Engineer: The target is a DUF4975 domain-containing protein from Eisenbergiella, possibly just one domain: MLLMQQLPERCLINVQMKVQGAQQAGVILHADEDMKEGYYLYVEPERKRLVYRSWLRMSEGGGKTFPYDVEMETPIRDTGDGSYHMEIVTEGSIGVVYVNDEAALSFRMYDFKDRRLSLFSFGKTVFESVSMSVMERYPENKEEIRCE

The starting design is a 71-residue minibinder: NKGREYYLYINIIFVINEDGSIDVLYLEVDFRLLDDDDDEELEEELEEMAEEIKEDILEQAEESKRRARRR

Folding the sequences together gives this model.
């Protein structure tokens, strides 16, 4: 995985990727350095799905666990060349992810915050473009300077 | 610092290989102030942040290659 900048309170993330054999490819929101905690958003091209998983919903040890079940999923269609565009919008603990303008998931991030964006794949993936936009910050005591 | 609007733009092209090694093919980090204000202090802070982001990404890529070779 590749760790990037800490996620701001509000952000827009765009990932253009070409999956070249990877079973899973995508992002982790609020990742730790060991890939143990965070909110996973990824495509599985062979299964033609977009997946959301929350590490917080995994039981430790022998209890009920989400490693066997995804928390949310939605079908996606493959373009045949492994190309996926993932767009993620977050505000605080609320997020939405879109893939190829056809699939969307809404998710929540209640347990981890103030951590980094990470990009990952299980197998070969080309990340052709990754951008993160920092959205509005607190104004410097000048409310009339605010846009809207 | 606080209350100033800016966009952070990271444009990266990289590959995660099957062995987990990372090849960075292109890396650009830019900031854009939304205001027309001439704030040299903020621009210096943003430039320092951009360099730290670049160095961190490149360092991770090199470490990924060292880890892949030691397996």
């Amino acid at each position: 995985m590749l760790l990037m900048q800490q996620l701001p309170e509000r952000c827009l993330i765009n990932v253009q990727m070409k999956v070249q054999g990877a079973q899973q490819a995508g992002v982790i929101l609020h990742a730790d350095e060991d890939m143990k905690e965070g909110y996973y958003l990824y495509v599985e091209p062979e299964r033609k799905r977009l997946v959301y998983r929350s590490w917080l919903r995994m039981s430790e040890g022998g209890g009920k666990t989400f490693p066997y079940d995804v928390e949310m999923e939605t079908p996606i269609r493959d373009t045949g060349d492994g190309s996926y565009h993932m767009e993620i919008v977050t505000e605080g603990s609320i997020g939405v992810v879109y893939v190829n303008d056809e699939a969307a998931l809404s998710f929540r991030m209640y347990d981890f915050k103030d951590r980094r964006l990470s990009l990952f794949s299980f197998g070969k993936t080309v990340f052709e473009s990754v951008s993160m936009s920092v959205m509005e910050r607190y104004p410097e005591n000048k409310e009339e300077i605010r846009c809207e | 610092n606080k209350g100033r609007e800016y966009y952070l733009y990271i444009n990266i092209i990289f590959v995660i290989n099957e062995d987990g090694s990372i090849d960075v093919l292109y890396l650009e980090v830019d900031f854009r102030l939304l205001d027309d204000d001439d704030d040299e202090e903020l621009e210096e802070e943003l430039e320092e942040m951009a360099e730290e982001i670049k160095e961190d990404i490149l360092e991770q890529a090199e470490e990924s290659k060292r880890r892949a070779r030691r397996r």

Where does it sit?

Analyst: Its first strand runs along the target from Thr125 to Arg137, while its helix meets target Leu2, Leu3, Gln5 and Arg116. All structures and outcomes here are model predictions, untested by experiment.

Engineer: Binder Phe14 packs against target Leu2, Leu119 and Phe127, Val15 against Val126, and Ile16 against Phe120 and Phe127. Good or bad for binding: F14Y, V15P and I16V?

Analyst: Very bad, as predicted against the parent sequence, the best design so far. No reliable pose emerges. Proline may disrupt the strand, though any of the three could contribute.

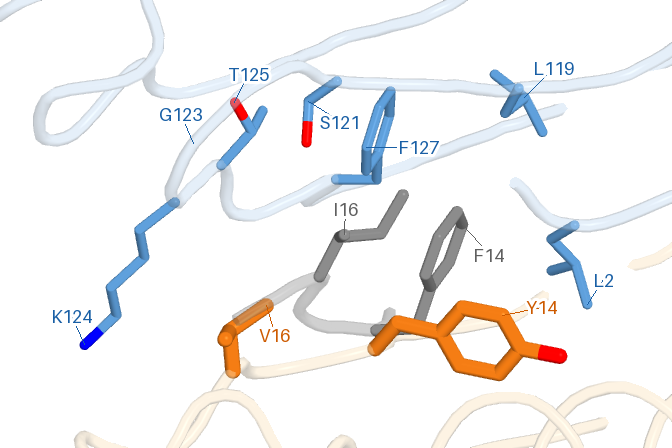
F14Y and I16V overlaid on the parent's pose near target Leu119 and Phe127, with old side chains gray, new ones orange and target residues blue. In every panel, a dashed line is a polar contact in that particular model; some don't hold up in repeat predictions, and the text doesn't count them.

Engineer: Binder Lys2 grazes target Glu140. Does K2H hurt, together with F14H and I16F?

Analyst: Yes, predicted binding falls sharply. His14 keeps the old contacts and Phe16 adds target Met1, Leu119 and Ser121. Histidine may be too polar here, or phenylalanine too bulky.

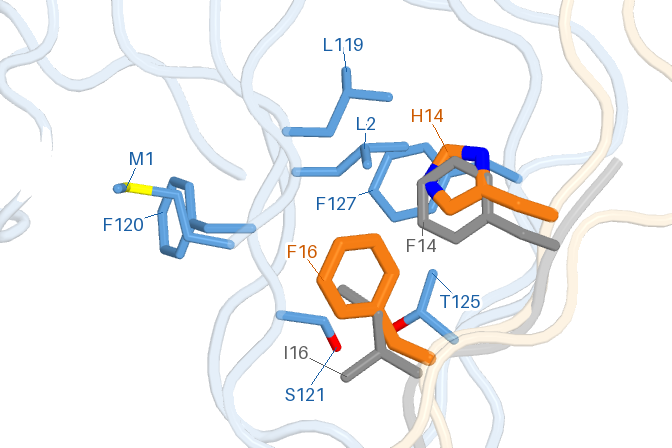
I16F and F14H near target Met1, Leu119 and Phe127.

Engineer: Binder Leu8 touches target Gln5 and Val134. Can L8F, with V15M over target Val126, be regarded as beneficial?

Analyst: No, the pair is predicted to be detrimental. Phe8 gains a backbone hydrogen bond to target Val134 but leaves Gln5, and Met15 keeps Val126. These contacts offer no clear explanation.

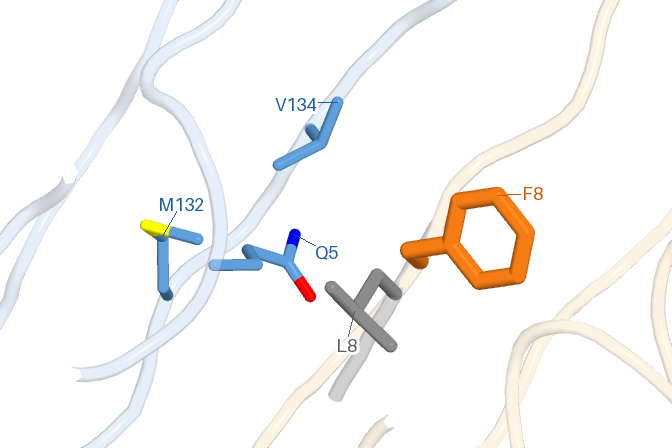
L8F near target Gln5, Met132 and Val134.

Engineer: Binder Gly3 skims target Arg137 to Glu140. Do G3S, L8W and I16Y make it bind better?

Analyst: No, it is predicted to bind worse. Trp8 reaches target Met4 and Met132, while Tyr16 trades Phe120 and Phe127 for Met1 and Ser121. Losing that hydrophobic packing and the backbone bond to target Thr125 may be the cost.

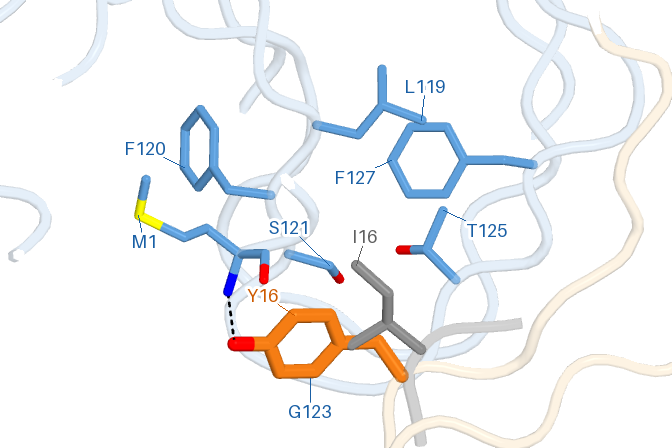
I16Y near target Met1, Phe120, Ser121 and Phe127.

Engineer: Binder Ile12 rests on target Val130, Lys2 is peripheral, and helix residue Glu45 has no stable partner. Good or bad: K2R, I12L and E45D?

Analyst: Good, by prediction, so this mutant becomes the parent sequence. Leu12 packs against target Met4 and bonds to Val130's backbone, Asp45 hydrogen-bonds to Tyr138, and Arg2 stays peripheral. Either the strand or the helix contacts could explain it.

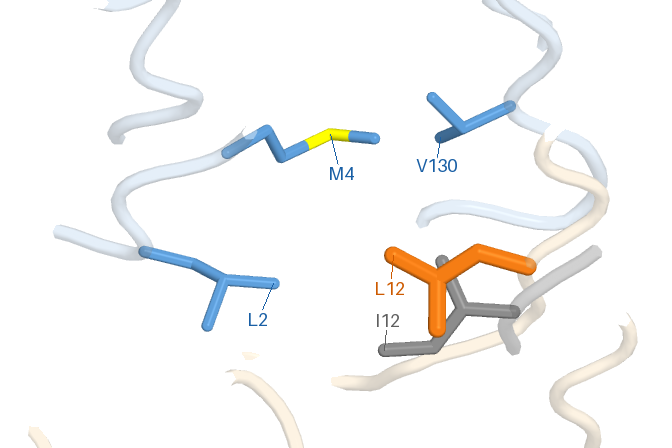
I12L near target Leu2, Met4 and Val130.

Engineer: In this parent, binder Glu5 touches target Met135 and forms a salt bridge with Arg137, while Tyr9 lies on Ser133. Do E5L and Y9Q hurt?

Analyst: No, they are predicted to help, and both carry forward. Leu5 only brushes target Glu136 and Arg137, but Gln9 hydrogen-bonds to Ser133. An amide may suit that hydroxyl better than a ring does.

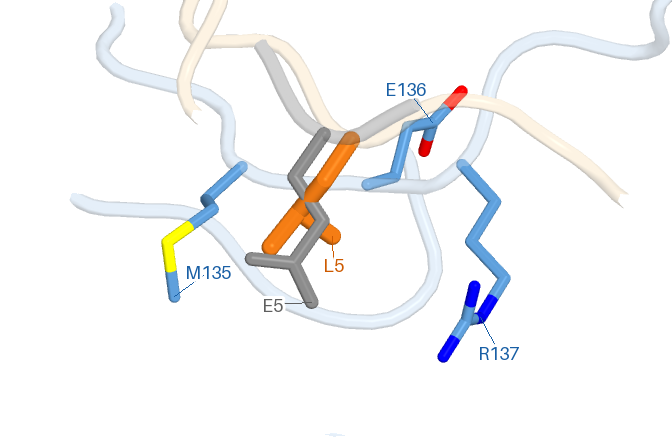
E5L near target Met135, Glu136 and Arg137.

Engineer: Binder Phe14 now also touches target Val130, Val15 still covers Val126, and Ala50 has no lasting contact. Are F14L, V15T and A50V beneficial?

Analyst: No, they are predicted to be inconsequential, so the parent stays. Leu14 keeps target Leu119 and Phe127, Thr15 shifts to Lys124, and Val50 finds no partner. A smaller hydrophobe apparently suffices at 14.

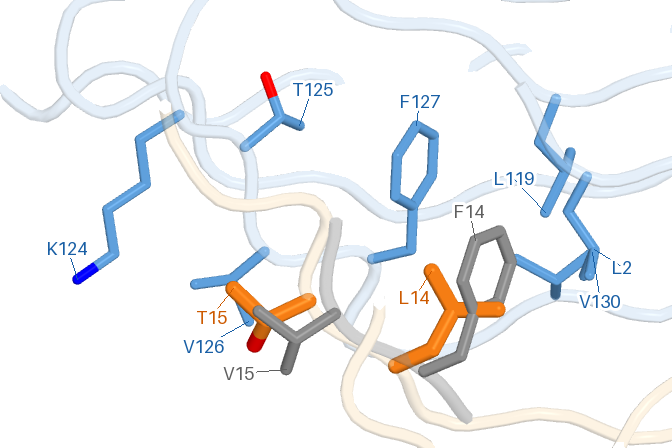
F14L and V15T near target Leu119, Lys124 and Phe127.

Engineer: Binder Phe14 and Ile16 also bond to the backbones of target Phe127 and Thr125. Do F14P and I16V improve binding?

Analyst: No, predicted binding is far worse. Backbone bonds to both remain, but Pro14 loses target Leu119 and Val16 loses Phe120. Reduced packing and proline's poor fit in strands are plausible causes.

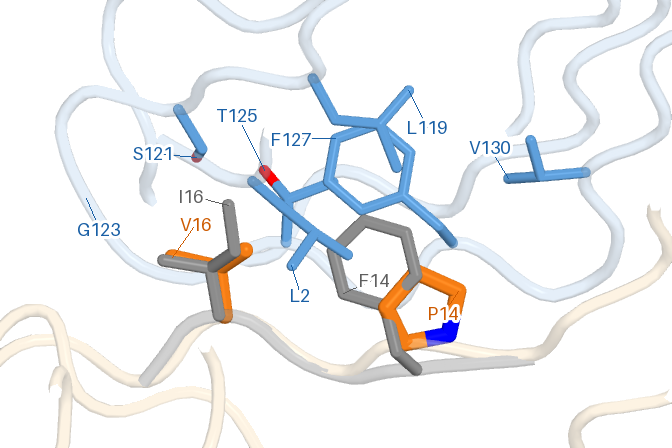
F14P and I16V near target Leu119, Ser121 and Phe127.

Engineer: Binder Arg2 grazes target Glu140. Good or bad: R2Y, with F14P and V15A in the strand beside target Val126 and Phe127?

Analyst: Very bad, the prediction says, with no dependable pose. Proline, lacking a backbone NH for strand pairing, is again a suspect.

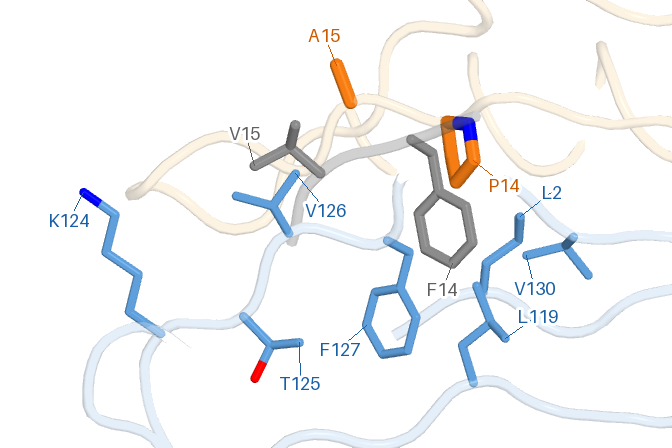
F14P and V15A near target Leu119, Val126 and Phe127.

Engineer: Binder Tyr7 hydrogen-bonds to target Ser133, Ile57 packs against Leu2, and Glu48 has no regular partner. Do Y7A, E48V and I57L hurt?

Analyst: Yes, they hurt predicted binding. Leu57 adds target Met4, but Ala7 loses Ser133 and Val48 gains nothing. Removing the tyrosine may outweigh the added packing.

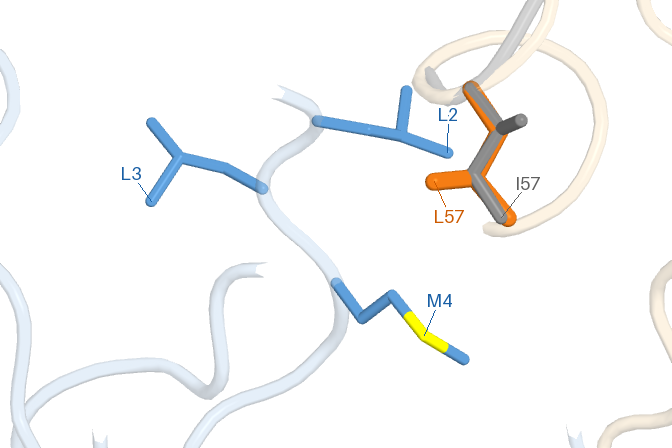
I57L near target Leu2, Leu3 and Met4.

Engineer: Binder Leu12 touches target Met4, beside Phe14's hydrophobic patch. Can L12I with F14L be considered beneficial?

Analyst: No, predicted binding hardly moves. Ile12 loses target Met4 and Leu14 loses Leu2 and Val130, but both keep their backbone bonds. These positions seem to tolerate conservative hydrophobic substitutions.

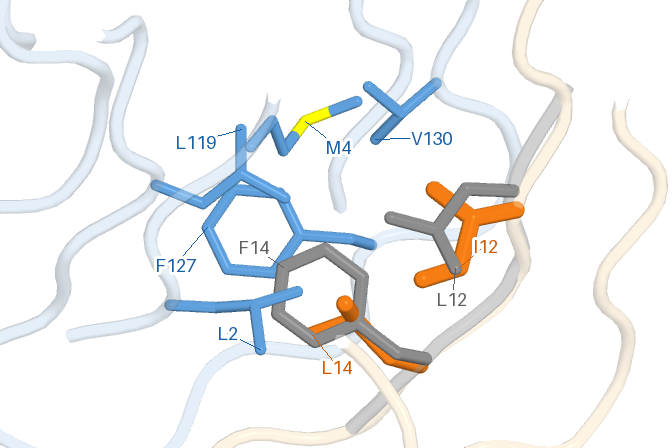
F14L and L12I near target Met4, Leu119 and Phe127.

Engineer: Binder Leu8 pairs with target Val134's backbone, while Phe14 and Ile16 share Phe127. Do L8E, F14R and I16E strengthen binding?

Analyst: No, it is predicted to be far weaker, with no trustworthy pose. Burying charges against this hydrophobic surface is probably costly.

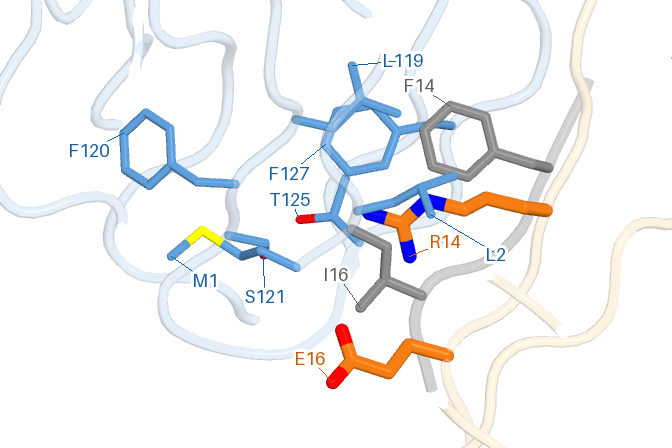
F14R and I16E near target Leu119, Phe120 and Phe127.

Engineer: Binder Asn11 skims target Val130 and Ser131, Leu12 meets Met4, and Met49 packs against Tyr138. Good or bad: N11D, L12Y and M49I?

Analyst: Very bad, by prediction. Tyr12 adds packing with target Leu2 and Val130, but Ile49 barely reaches Tyr138, and binder Ile10 loses its backbone bond to target Met132. The bulky ring may unsettle the strand pairing.

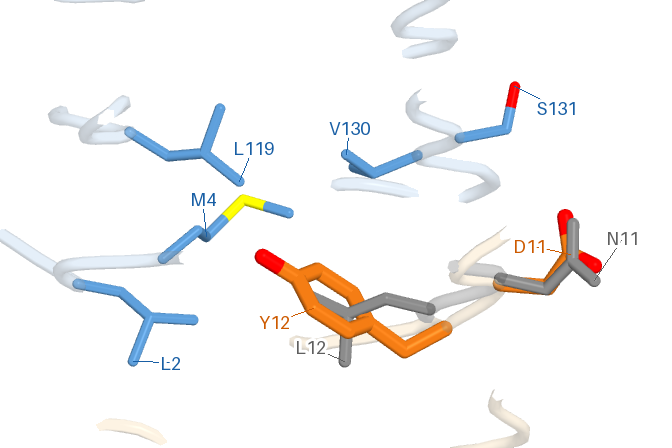
L12Y and N11D near target Met4, Val130 and Ser131.

Engineer: Binder Leu46, like Asn11, makes only glancing contact, in its case with target Tyr138. Do N11V and L46I hurt, alongside F14N at the hydrophobic patch?

Analyst: Yes, predicted binding drops. Ile46 packs against target Tyr138, but Asn14 retains only Phe127. A small polar side chain probably covers the patch poorly.

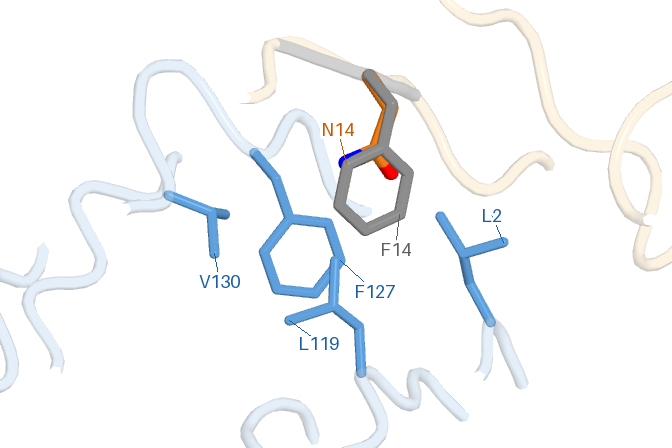
F14N near target Leu2, Leu119, Phe127 and Val130.

Engineer: Binder Leu5 brushes target Glu136 and Arg137, and Asn17 brushes Gly123 and Lys124. Gln60 packs against target Leu2 and Leu3, bonding to the latter's backbone. Are L5A, N17P and Q60Y beneficial?

Analyst: No, they are predicted to be highly detrimental, leaving no credible pose. Proline could distort the strand's end, or tyrosine could forfeit Gln60's hydrogen bond.

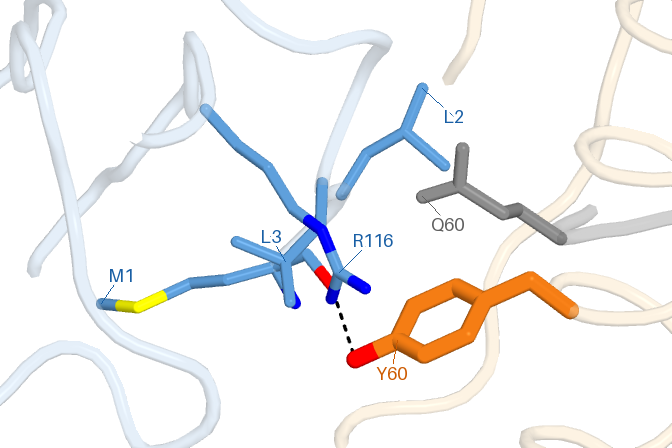
Q60Y near target Leu2, Leu3 and Arg116.

Engineer: Binder Ile57 touches only target Leu2. Does I57Y improve binding, with F14L and V15T beside target Phe127 and Val126?

Analyst: Yes, predicted binding goes up, and all three are kept. Tyr57 packs against target Met4 and Gln5, hydrogen-bonding to Gln5's side chain and backbone. Leu14 and Thr15 make the same contacts as in the neutral mutant with A50V, which suggests that tyrosine supplies the gain.

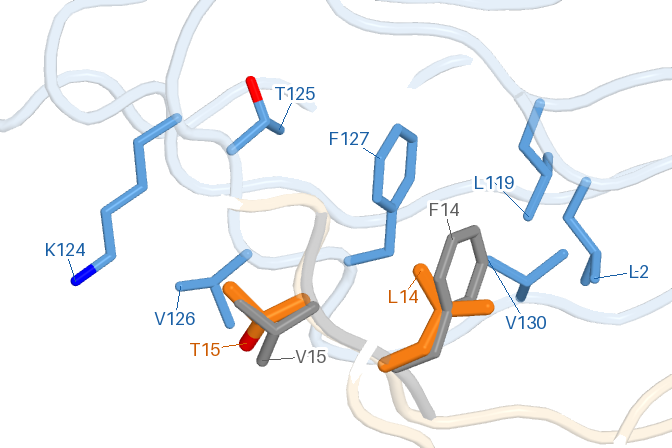
F14L and V15T near target Leu119, Lys124 and Phe127.

Engineer: Which design is best overall?

Analyst: That last mutant, predicted to bind far better than the start. It carries K2R, E5L, Y9Q, I12L, F14L, V15T, E45D and I57Y: NRGRLYYLQINLILTINEDGSIDVLYLEVDFRLLDDDDDEELEEDLEEMAEEIKEDYLEQAEESKRRARRR

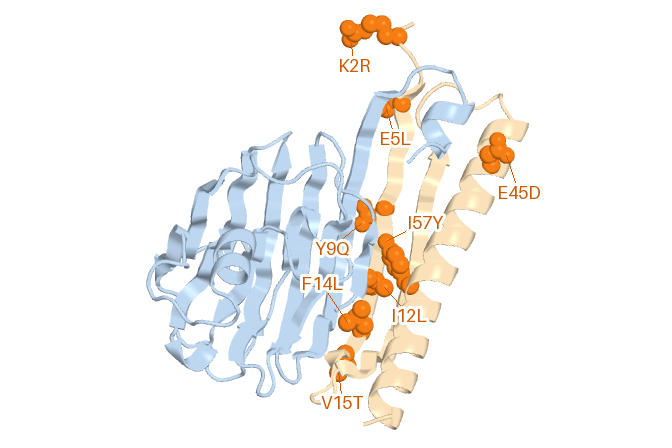
The final complex, with the target pale blue, the binder pale orange and side chains that differ from the start as orange spheres.

Engineer: What does this target want from a binder?

Analyst: The predictions favor an unbroken strand, with the binder's even positions from 4 to 16 pairing along the target backbone from Tyr138 to Thr125. They favor hydrophobic side chains facing target Met4, Leu119, Phe120 and Phe127: isoleucine at 10 and 16, leucine or isoleucine at 12, and phenylalanine or leucine at 14. Glutamine at 9 suits target Ser133.

On the binder's helix, the best model has Tyr57 bonding to target Gln5 and Gln60 to Leu3, with Asp45 and Asp56 forming salt bridges to target Arg146 and Arg116.

The predictions disfavor mutants with proline in the strand, polar or charged residues at 14, charges at 8 and 16, or aromatic rings at 8, 12 and 16. Those substitutions always come with others, so individual blame remains an inference.